Antibody Fv variants against a Stenotrophomonas DUF4279 protein

The target is a DUF4279 domain-containing protein from Stenotrophomonas.

Target sequence: MSIQVTNISLRIWHPSMRASDIALEFGLTPRFSRTVGDPRPPSSDGGLYDETYVSMQLVSKASVELDEELRRWCDVLSAKARFLDEIVGGGGKAEFYVSLFTEALGGFELDHSLLKRIVELSLGVSVEIYPPVAG

The site spans several strands and their neighbouring loops. It includes the target's aromatic Phe101 and Tyr130, basic Arg31, Arg40 and Lys61, acidic Glu128, and a C-terminal tail ending in Val133, Ala134 and Gly135.

The starting antibody Fv, numbered sequentially along each chain: VH: QVQLQESGPGLVKPSQTLSLTCSFSGFSLSDYRVAAGWIRQPSGKGLEWLAHINYEDDAYYNPSLKSRLTISKDTSKNQVSLKITSVTAADTAVYFCAHIWNDYLLIGYWGQGTLVTVSS VL: DIQMTQSTSSLSASVGDRVTITCRASQSVSNELNWYQQKPGKAVKLLIYFTILRASGVPSRFSGSGSGTDYTLTISSLQQEDFATYFCQQSLLLPLTFGQGTKLEIK

Here is the predicted structure of the unmutated complex.
């Protein structure tokens, strides 16, 4: 697929940490966040969120190479490897969330060395691929 | 074919509640990627996002209208509705329903709009 | 709230002209900038999203560019069917906000 635009987020779930504490630790501004115990918006069935969720933008809708950006962010996040281990060890989850906006057939490669770095950071990878949006 | 069709009262008196409904075809409001919402345009003026509701029934509102707005969804009818309480002449506008890509807050498809006039 | 400003409210041009419409945000919108076309009596249409992506079915004469706070929509060779009002809109933060529009009039 021909990839015109790439978005990469760091997404974290945790059963007990506060969203603001997670964002502060990474020094990143969350785009979406909620803390376990926060009230749901008024139109829902009510109740409280049962898990903390934080989504932090790493690459915002840019024309970049996926593998190069993931390597760069692995370098940046290497200083937080212990905190990522603590998230997962505490029952949480952390991942790169990759959105690829395409117009034709294309692809990308995550080679062995890059996968090893991602695993060493206790990160998963989720990929969503989008054809041209109709409007 | 994706289609959005607004239904509204046309004329509403001041201080009453304005109610709008939008019927969707060509996609399901239970799709996790989908949110539905409302945008309005007063005559000769700009566009104003009012509210949207996602697949989990989490609703989000323009704070400028605060507690006057209620958005709701009926997934079995594939419909979304908006109520605006205590209307004034400032609420006279064309009201558009919209399909919104939930994870990106991207407004995709729009209805053709329905005019609502607030007048004595 | 992020305020979106389109400094030109009306613009006249001839068929075949290159037209540029500008949009400024009160703070960086990090490429979360979309363009819509509104014709009288017609539904609003998504033209450009995330700064550079054309929506399905949008002619290649439409293009977007910009970064940070400053964004542009360009029509490379204006056609008669392009007479419309064009709105920019940011999708970074709620409330979603629009520019006030630029009406493109064909001479």
């Amino acid at each position: 697929m021909s990839i015109q635009v790439t978005n990469i987020s760091l997404r974290i779930w945790h059963p007990s940490m506060r969203a603001s504490d997670i964002a502060l630790e990474f020094g990143l501004t969350p785009r979406f966040s909620r803390t376990v115990g926060d009230p749901r918006p008024p139109s829902s069935d009510g109740g409280l969120y049962d898990e903390t969720y934080v989504s932090m933008q790493l690459v915002s809708k840019a024309s970049v190479e996926l593998d190069e950006e993931l390597r760069r962010w692995c370098d940046v996040l290497s200083a937080k490897a212990r905190f990522l281990d603590e998230i997962v060890g505490g029952g949480g989850k952390a991942e790169f969330y990759v959105s690829l906006f395409t117009e034709a057939l294309g692809g990308f490669e995550l080679d062995h060395s890059l996968l090893k770095r991602i695993v060493e950071l206790s990160l998963g990878v989720s990929v969503e691929i989008y054809p041209p949006v109709a409007g | 074919q994706v289609q959005l069709q607004e239904s509204g009262p046309g004329l509403v008196k001041p201080s009453q509640t304005l109610s709008l409904t939008c019927s969707f075809s060509g996609f399901s409001l239970s799709d996790y990627r989908v949110a539905a919402g409302w945008i309005r345009q007063p005559s000769g003026k700009g566009l104003e996002w009012l509210a949207h509701i996602n697949y989990e029934d989490d609703a989000y509102y323009n704070p400028s209208l605060k507690s006057r707005l209620t958005i709701s969804k009926d997934t079995s009818k594939n419909q979304v509705s908006l109520k605006i309480t205590s209307v004034t002449a400032a609420d006279t506008a064309v009201y558009f329903c919209a399909h919104i890509w939930n994870d990106y807050l991207l407004i995709g498809y729009w209805g053709q709009g329905t005019l609502v006039t607030v007048s004595s | 709230d992020i305020q979106m400003t389109q400094s030109t409210s009306s613009l006249s041009a001839s068929v075949g002209d290159r037209v540029t419409i500008t949009c400024r945000a009160s703070q960086s919108v990090s490429n979360e900038l979309n363009w819509y076309q509104q014709k009288p009596g017609k539904a609003v249409k998504l033209l450009i999203y995330f700064t550079i992506l054309r929506a399905s079915g949008v002619p290649s004469r439409f293009s977007g560019s910009g970064s940070g706070t400053d964004y542009t929509l360009t029509i490379s060779s204006l056609q008669q069917e392009d007479f419309a009002t064009y709105f920019c809109q940011q999708s970074l933060l709620l409330p979603l906000t629009f520019g006030q529009g630029t009406k493109l009039e064909i001479k």

All structures and binding outcomes here come from computational prediction, and none has been measured. Each trial modifies the best design so far and is compared with it.

1. With light-chain Glu32→Lys/Phe50→Gln, predicted affinity falls sharply. In the starting design, Glu32 forms salt bridges with target Arg31 and Lys61, and Phe50 rests against target Lys61 and Phe101. The variant cannot be placed reliably on the target, so its contacts are unknown. Charge repulsion and the loss of an aromatic surface are both plausible causes, and the trial does not separate them. Neither substitution is kept.

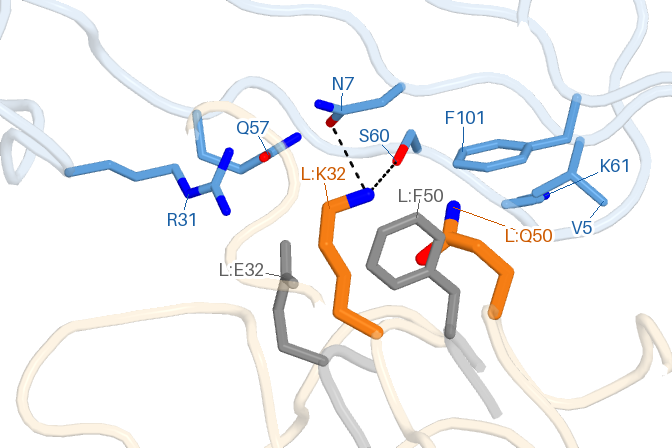
Light-chain Glu32→Lys/Phe50→Gln near target Arg31, Lys61 and Phe101, with old side chains in gray, new ones in orange and target residues in blue. Here and below, any dashes link polar atoms that lie close in one sampled model; the description keeps to bonds found in a majority of the models.

2. Heavy-chain Tyr109→Met/light-chain Arg54→Phe leaves computed binding about the same. Methionine lies against target Ala134 and Gly135 as the tyrosine does, and light-chain position 54 only grazes target Pro132 with either side chain. Both positions appear to have some latitude. The starting design stays.

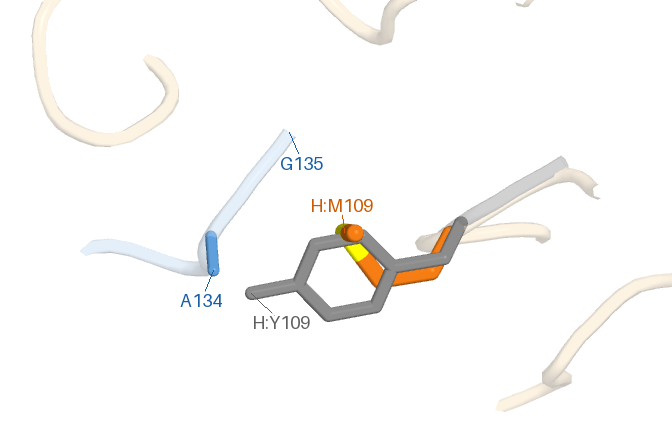
Heavy-chain Tyr109→Met beside target Ala134 and Gly135.

3. Light-chain Tyr49→Phe is predicted to bind worse. This framework tyrosine sits against target Val133 and hydrogen-bonds to its backbone. Phenylalanine loses both contacts and only brushes target Phe101. Since the two side chains differ by one hydroxyl, that group probably helps hold the target's tail against the ring. Tyrosine is retained.

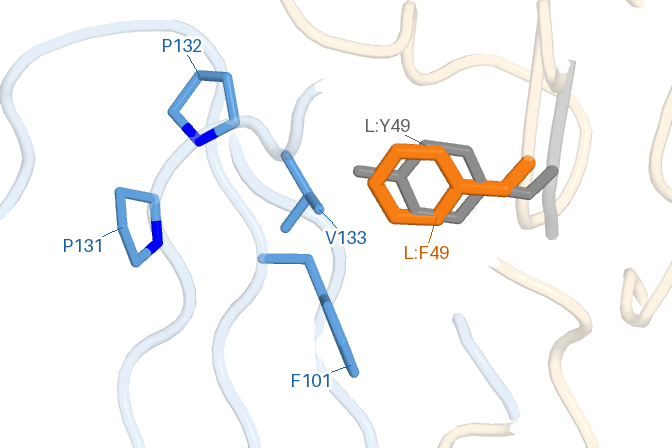
Light-chain Tyr49→Phe with target Phe101, Pro131, Pro132 and Val133.

4. For heavy-chain Val34→Thr/light-chain Ala55→Thr, the predicted effect is positive. Light-chain Ala55 scarcely reaches target Val133, whereas the larger threonine packs against it, and neighbouring light-chain Ser56 gains a backbone hydrogen bond with target Gly135. Heavy-chain position 34 has no stable target contact before or after. A closer fit around the tail is a likely explanation, although an indirect heavy-chain contribution remains possible. Both substitutions are carried forward.

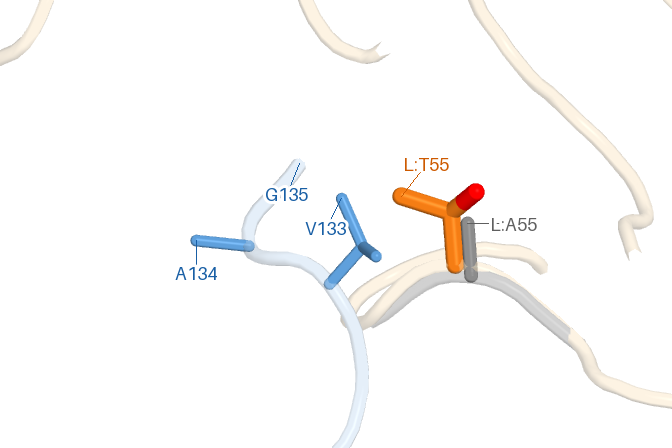
Light-chain Ala55→Thr beside target Val133, Ala134 and Gly135.

5. After heavy-chain Ala59→Thr/light-chain Phe50→Tyr, computed binding goes down. Heavy-chain position 59 stays peripheral, with the threonine skimming target Pro41 and Ser43, and either ring at light-chain position 50 meets target Lys61 and Phe101. Elsewhere, heavy-chain Tyr104 loses a hydrogen bond to target Tyr97. The contacts do not show which substitution is responsible, and the pair is dropped.

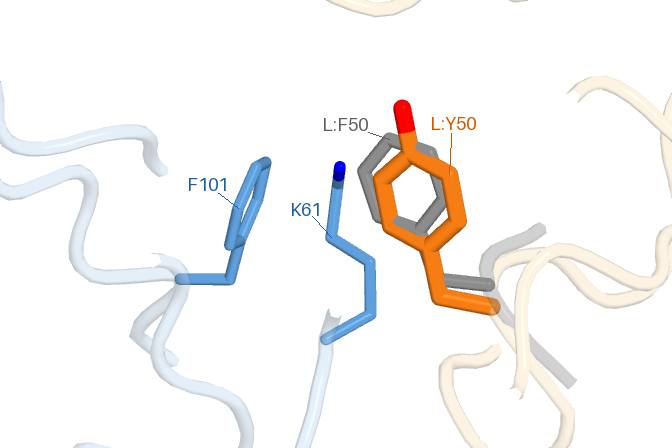
Light-chain Phe50→Tyr with target Lys61 and Phe101.

6. Light-chain Tyr49→Leu gives lower predicted affinity. Leucine still touches target Val133 but cannot hydrogen-bond to its backbone, and light-chain Ser56 loses its contacts with target Ala134 and Gly135. Together with trial 3, this suggests that neither an aromatic ring nor hydrophobic contact makes up for the hydroxyl. Tyrosine again stays.

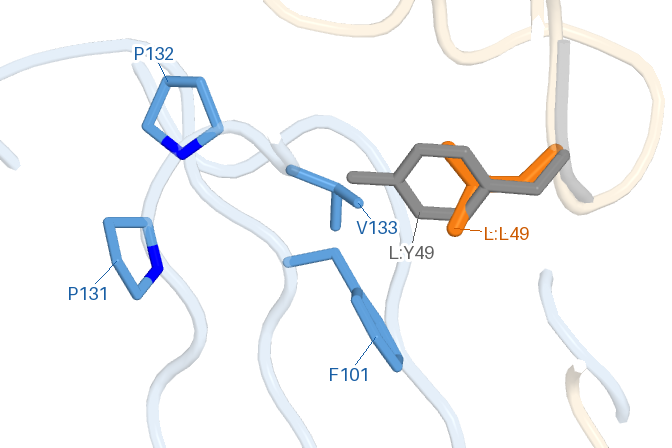
Light-chain Tyr49→Leu near target Phe101 and Pro131 through Val133.

7. Heavy-chain Tyr32→Leu has an essentially neutral predicted effect. The tyrosine touches and hydrogen-bonds to target Glu128, while leucine makes no lasting target contact. Heavy-chain Tyr104 also loses contacts with target Tyr97 and Ser99. The contacts do not explain why these losses cost so little. The substitution is not adopted.

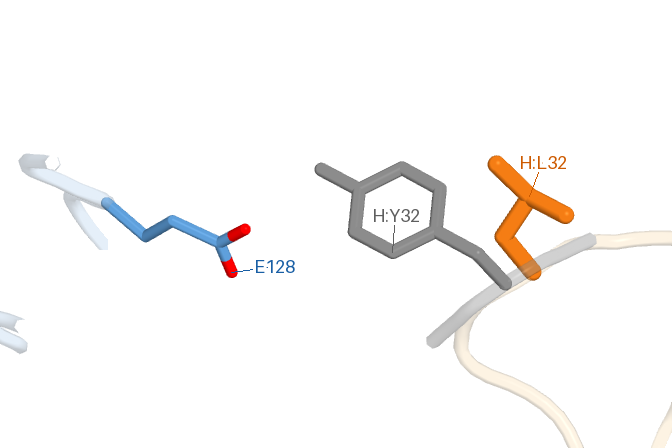
Heavy-chain Tyr32→Leu and target Glu128.

8. With light-chain Leu53→Val/Ser91→Gln, predicted affinity falls. Leu53 spans target Gln4, Val5 and Phe101, but the shorter valine reaches only Val5. Gln91 preserves the serine's backbone hydrogen bond to target Arg31, while adjacent light-chain Leu92 loses its own. Reduced packing, a disturbed CDR-L3 or both could account for the result. The best design so far is unchanged.

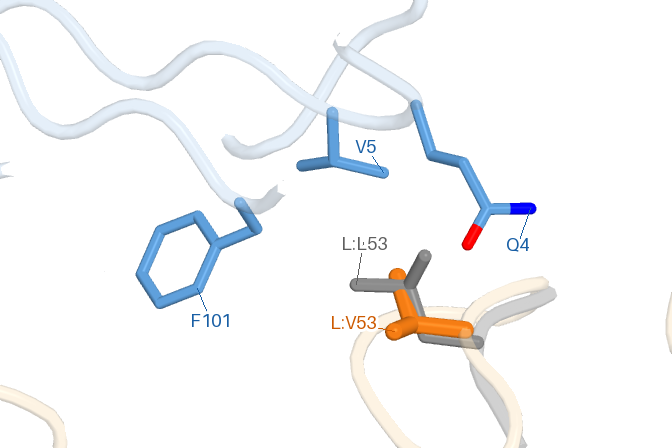
Light-chain Leu53→Val with target Gln4, Val5 and Phe101.

9. Heavy-chain Gly108→Ala/light-chain Phe50→Tyr is predicted to bind better. Alanine brings a methyl group just within reach of target Val133, where glycine has no stable contact, and light-chain Tyr50 keeps the ring's contacts with target Lys61 and Phe101. Heavy-chain Trp101 gains packing against target Phe101 and Tyr130, though some contacts elsewhere disappear. Trial 5 has the same tyrosine with a different partner, so the heavy-chain substitutions seem to decide the difference. Alanine may steady CDR-H3 by restricting its backbone, while the tyrosine's own effect is unresolved. Both are carried forward.

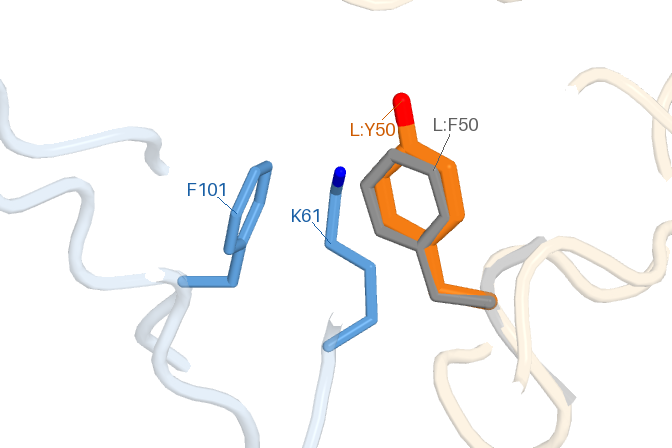
Light-chain Phe50→Tyr beside target Lys61 and Phe101.

10. Heavy-chain Asp57→Leu leaves predicted affinity about level. The aspartate lies close to the like-charged target Asp45, and leucine replaces that pairing with a contact to target Ser44. The exchange looks favorable chemically, so this edge of the interface may contribute little. Aspartate remains.

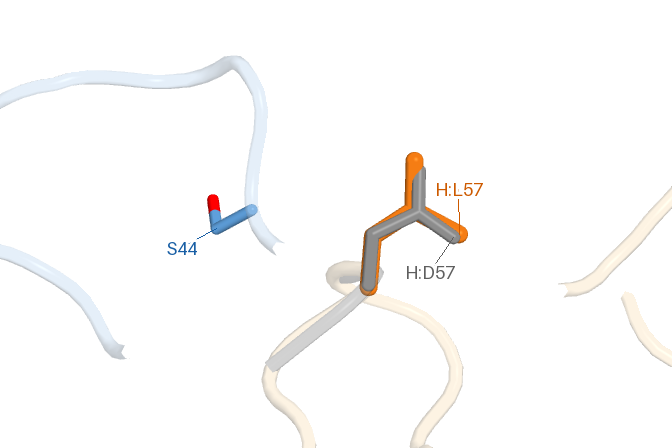
Heavy-chain Asp57→Leu next to target Ser44.

11. For light-chain Tyr50→Phe/Thr55→Phe, the predicted effect is strongly negative. Position 50 keeps its contacts with target Lys61 and Phe101, but Phe55 gives up the threonine's packing against target Val133 and only grazes Pro131. Heavy-chain Trp101 also loses target Val133, and heavy-chain Tyr109 loses its hydrogen bond to the target Ala134 backbone. Earlier designs accommodate light-chain Phe50, so the likelier cause is a ring at position 55 too bulky to fit beside the tail, though it is not tested alone. Neither substitution is kept.

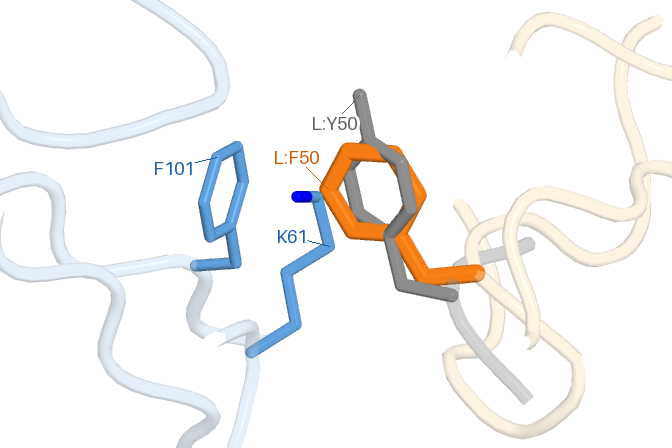
Light-chain Tyr50→Phe with target Lys61 and Phe101.

12. Heavy-chain Tyr61→Thr/light-chain Asn31→Leu is predicted to bind about as well. Either side chain at heavy-chain position 61 makes only a glancing contact with target Ser43. Light-chain Leu31 stays against target Lys61 but lacks the asparagine's hydrogen bonds to the backbone of target Ser60 and Lys61. Those bonds may be dispensable, or offset by shifts in the heavy-chain contacts. The pair is not adopted.

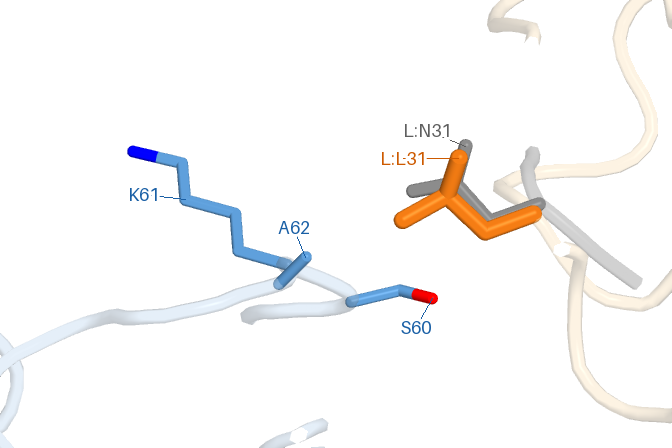
Light-chain Asn31→Leu beside target Ser60, Lys61 and Ala62.

13. With heavy-chain Arg33→Asn/Trp101→Val, computed binding goes down. The tryptophan bridges target Phe101, Tyr130 and Val133, whereas valine hardly reaches Tyr130. Asn33 trades the arginine's faint contact with target Glu128 for a hydrogen bond to target Tyr130. That bond probably cannot compensate for losing the broad indole surface. Both original residues stay.

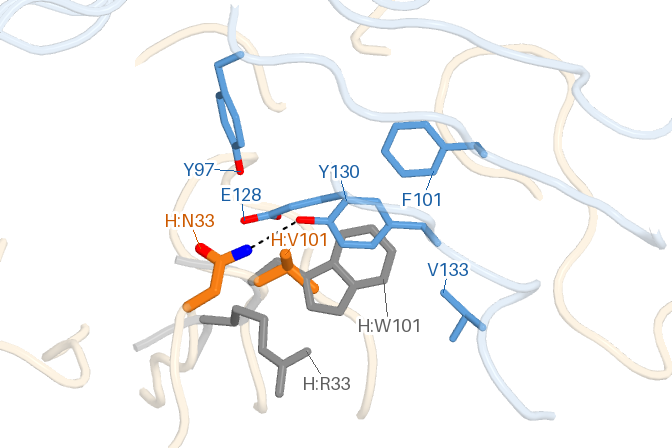
Heavy-chain Arg33→Asn/Trp101→Val among target Phe101, Glu128, Tyr130 and Val133.

14. On making heavy-chain Tyr104→His, predicted affinity rises. Histidine keeps the tyrosine's packing against target Asn7, Lys61, Phe101 and Tyr130, its hydrogen bond to Ser99 and its backbone bond to Arg31. It no longer presses on target Ser99, and it adds a hydrogen bond to target Lys61. Light-chain Glu32 also gains one to target Gln57. The smaller ring, able to both donate and accept hydrogen bonds, seems better suited to this partly polar pocket. The substitution is carried forward.

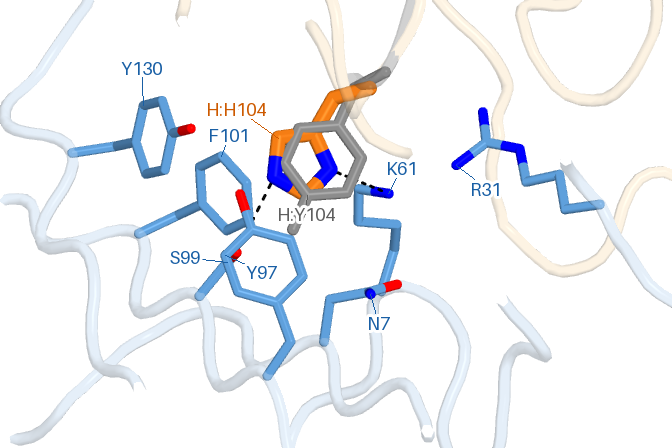
Heavy-chain Tyr104→His among target Asn7, Arg31, Lys61, Ser99, Phe101 and Tyr130.

15. Heavy-chain Arg33→Lys/light-chain Tyr50→Gln is predicted to bind worse. Lysine forms a salt bridge with target Glu128, which the arginine only brushes, but it also sits near the positive target Arg11. Glutamine keeps contact with target Phe101, reaches Val5 and hydrogen-bonds to Asn7, yet gives up the ring's packing against Lys61. Heavy-chain His104 loses its hold on target Lys61 too. These losses may outweigh the new polar contacts, and the pair is dropped.

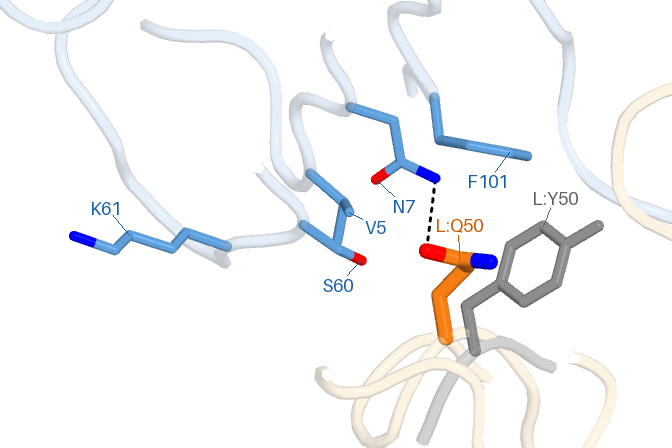
Light-chain Tyr50→Gln near target Val5, Asn7, Lys61 and Phe101.

The best design overall comes from trial 14 and carries heavy-chain Val34→Thr/Tyr104→His/Gly108→Ala and light-chain Phe50→Tyr/Ala55→Thr. Its predicted affinity is far higher than that of the starting design, and its interface is modelled with confidence.

Final sequence: VH: QVQLQESGPGLVKPSQTLSLTCSFSGFSLSDYRTAAGWIRQPSGKGLEWLAHINYEDDAYYNPSLKSRLTISKDTSKNQVSLKITSVTAADTAVYFCAHIWNDHLLIAYWGQGTLVTVSS VL: DIQMTQSTSSLSASVGDRVTITCRASQSVSNELNWYQQKPGKAVKLLIYYTILRTSGVPSRFSGSGSGTDYTLTISSLQQEDFATYFCQQSLLLPLTFGQGTKLEIK

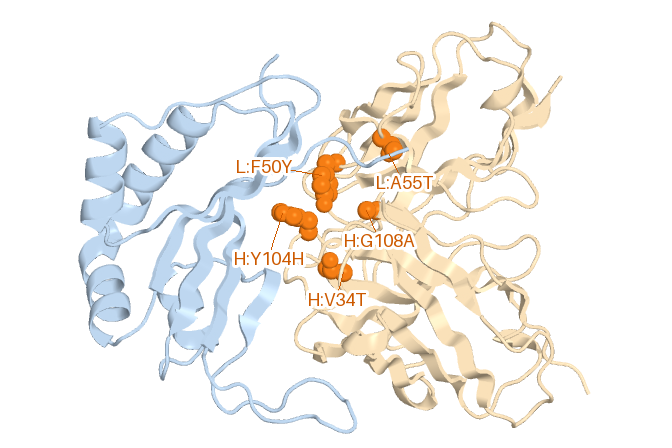
The final complex, with the target in pale blue, the antibody in pale orange and side chains that differ from the start as orange spheres.

The predictions favor a binder that fits closely around the target's tail, especially Val133. Light-chain Tyr49 supplies a hydroxyl to the tail's backbone, light-chain Ser56 pairs with it backbone to backbone, and compact side chains at light-chain 55 and heavy-chain 108 fill the nearby space. Around target Phe101, the preference is for substantial hydrophobic surfaces: tryptophan at heavy-chain 101, leucine at light-chain 53 and an aromatic ring at light-chain 50. Target Arg31 and Lys61 are best met by an acid at light-chain 32 and a small hydrogen-bonding ring at heavy-chain 104. Of these preferences, only those at light-chain 49 and heavy-chain 104 rest on single substitutions; the others are inferred from pairs or contacts.

The predictions argue against removing the light-chain Tyr49 hydroxyl and, less directly, against a positive charge at light-chain 32, a bulky ring at light-chain 55 or smaller side chains over target Phe101. Heavy-chain 32, 57, 61 and 109 and light-chain 31 and 54 tolerate the replacements tried. Extra polar contacts are not favored when they come at the expense of packing around target Lys61, Phe101 and Val133.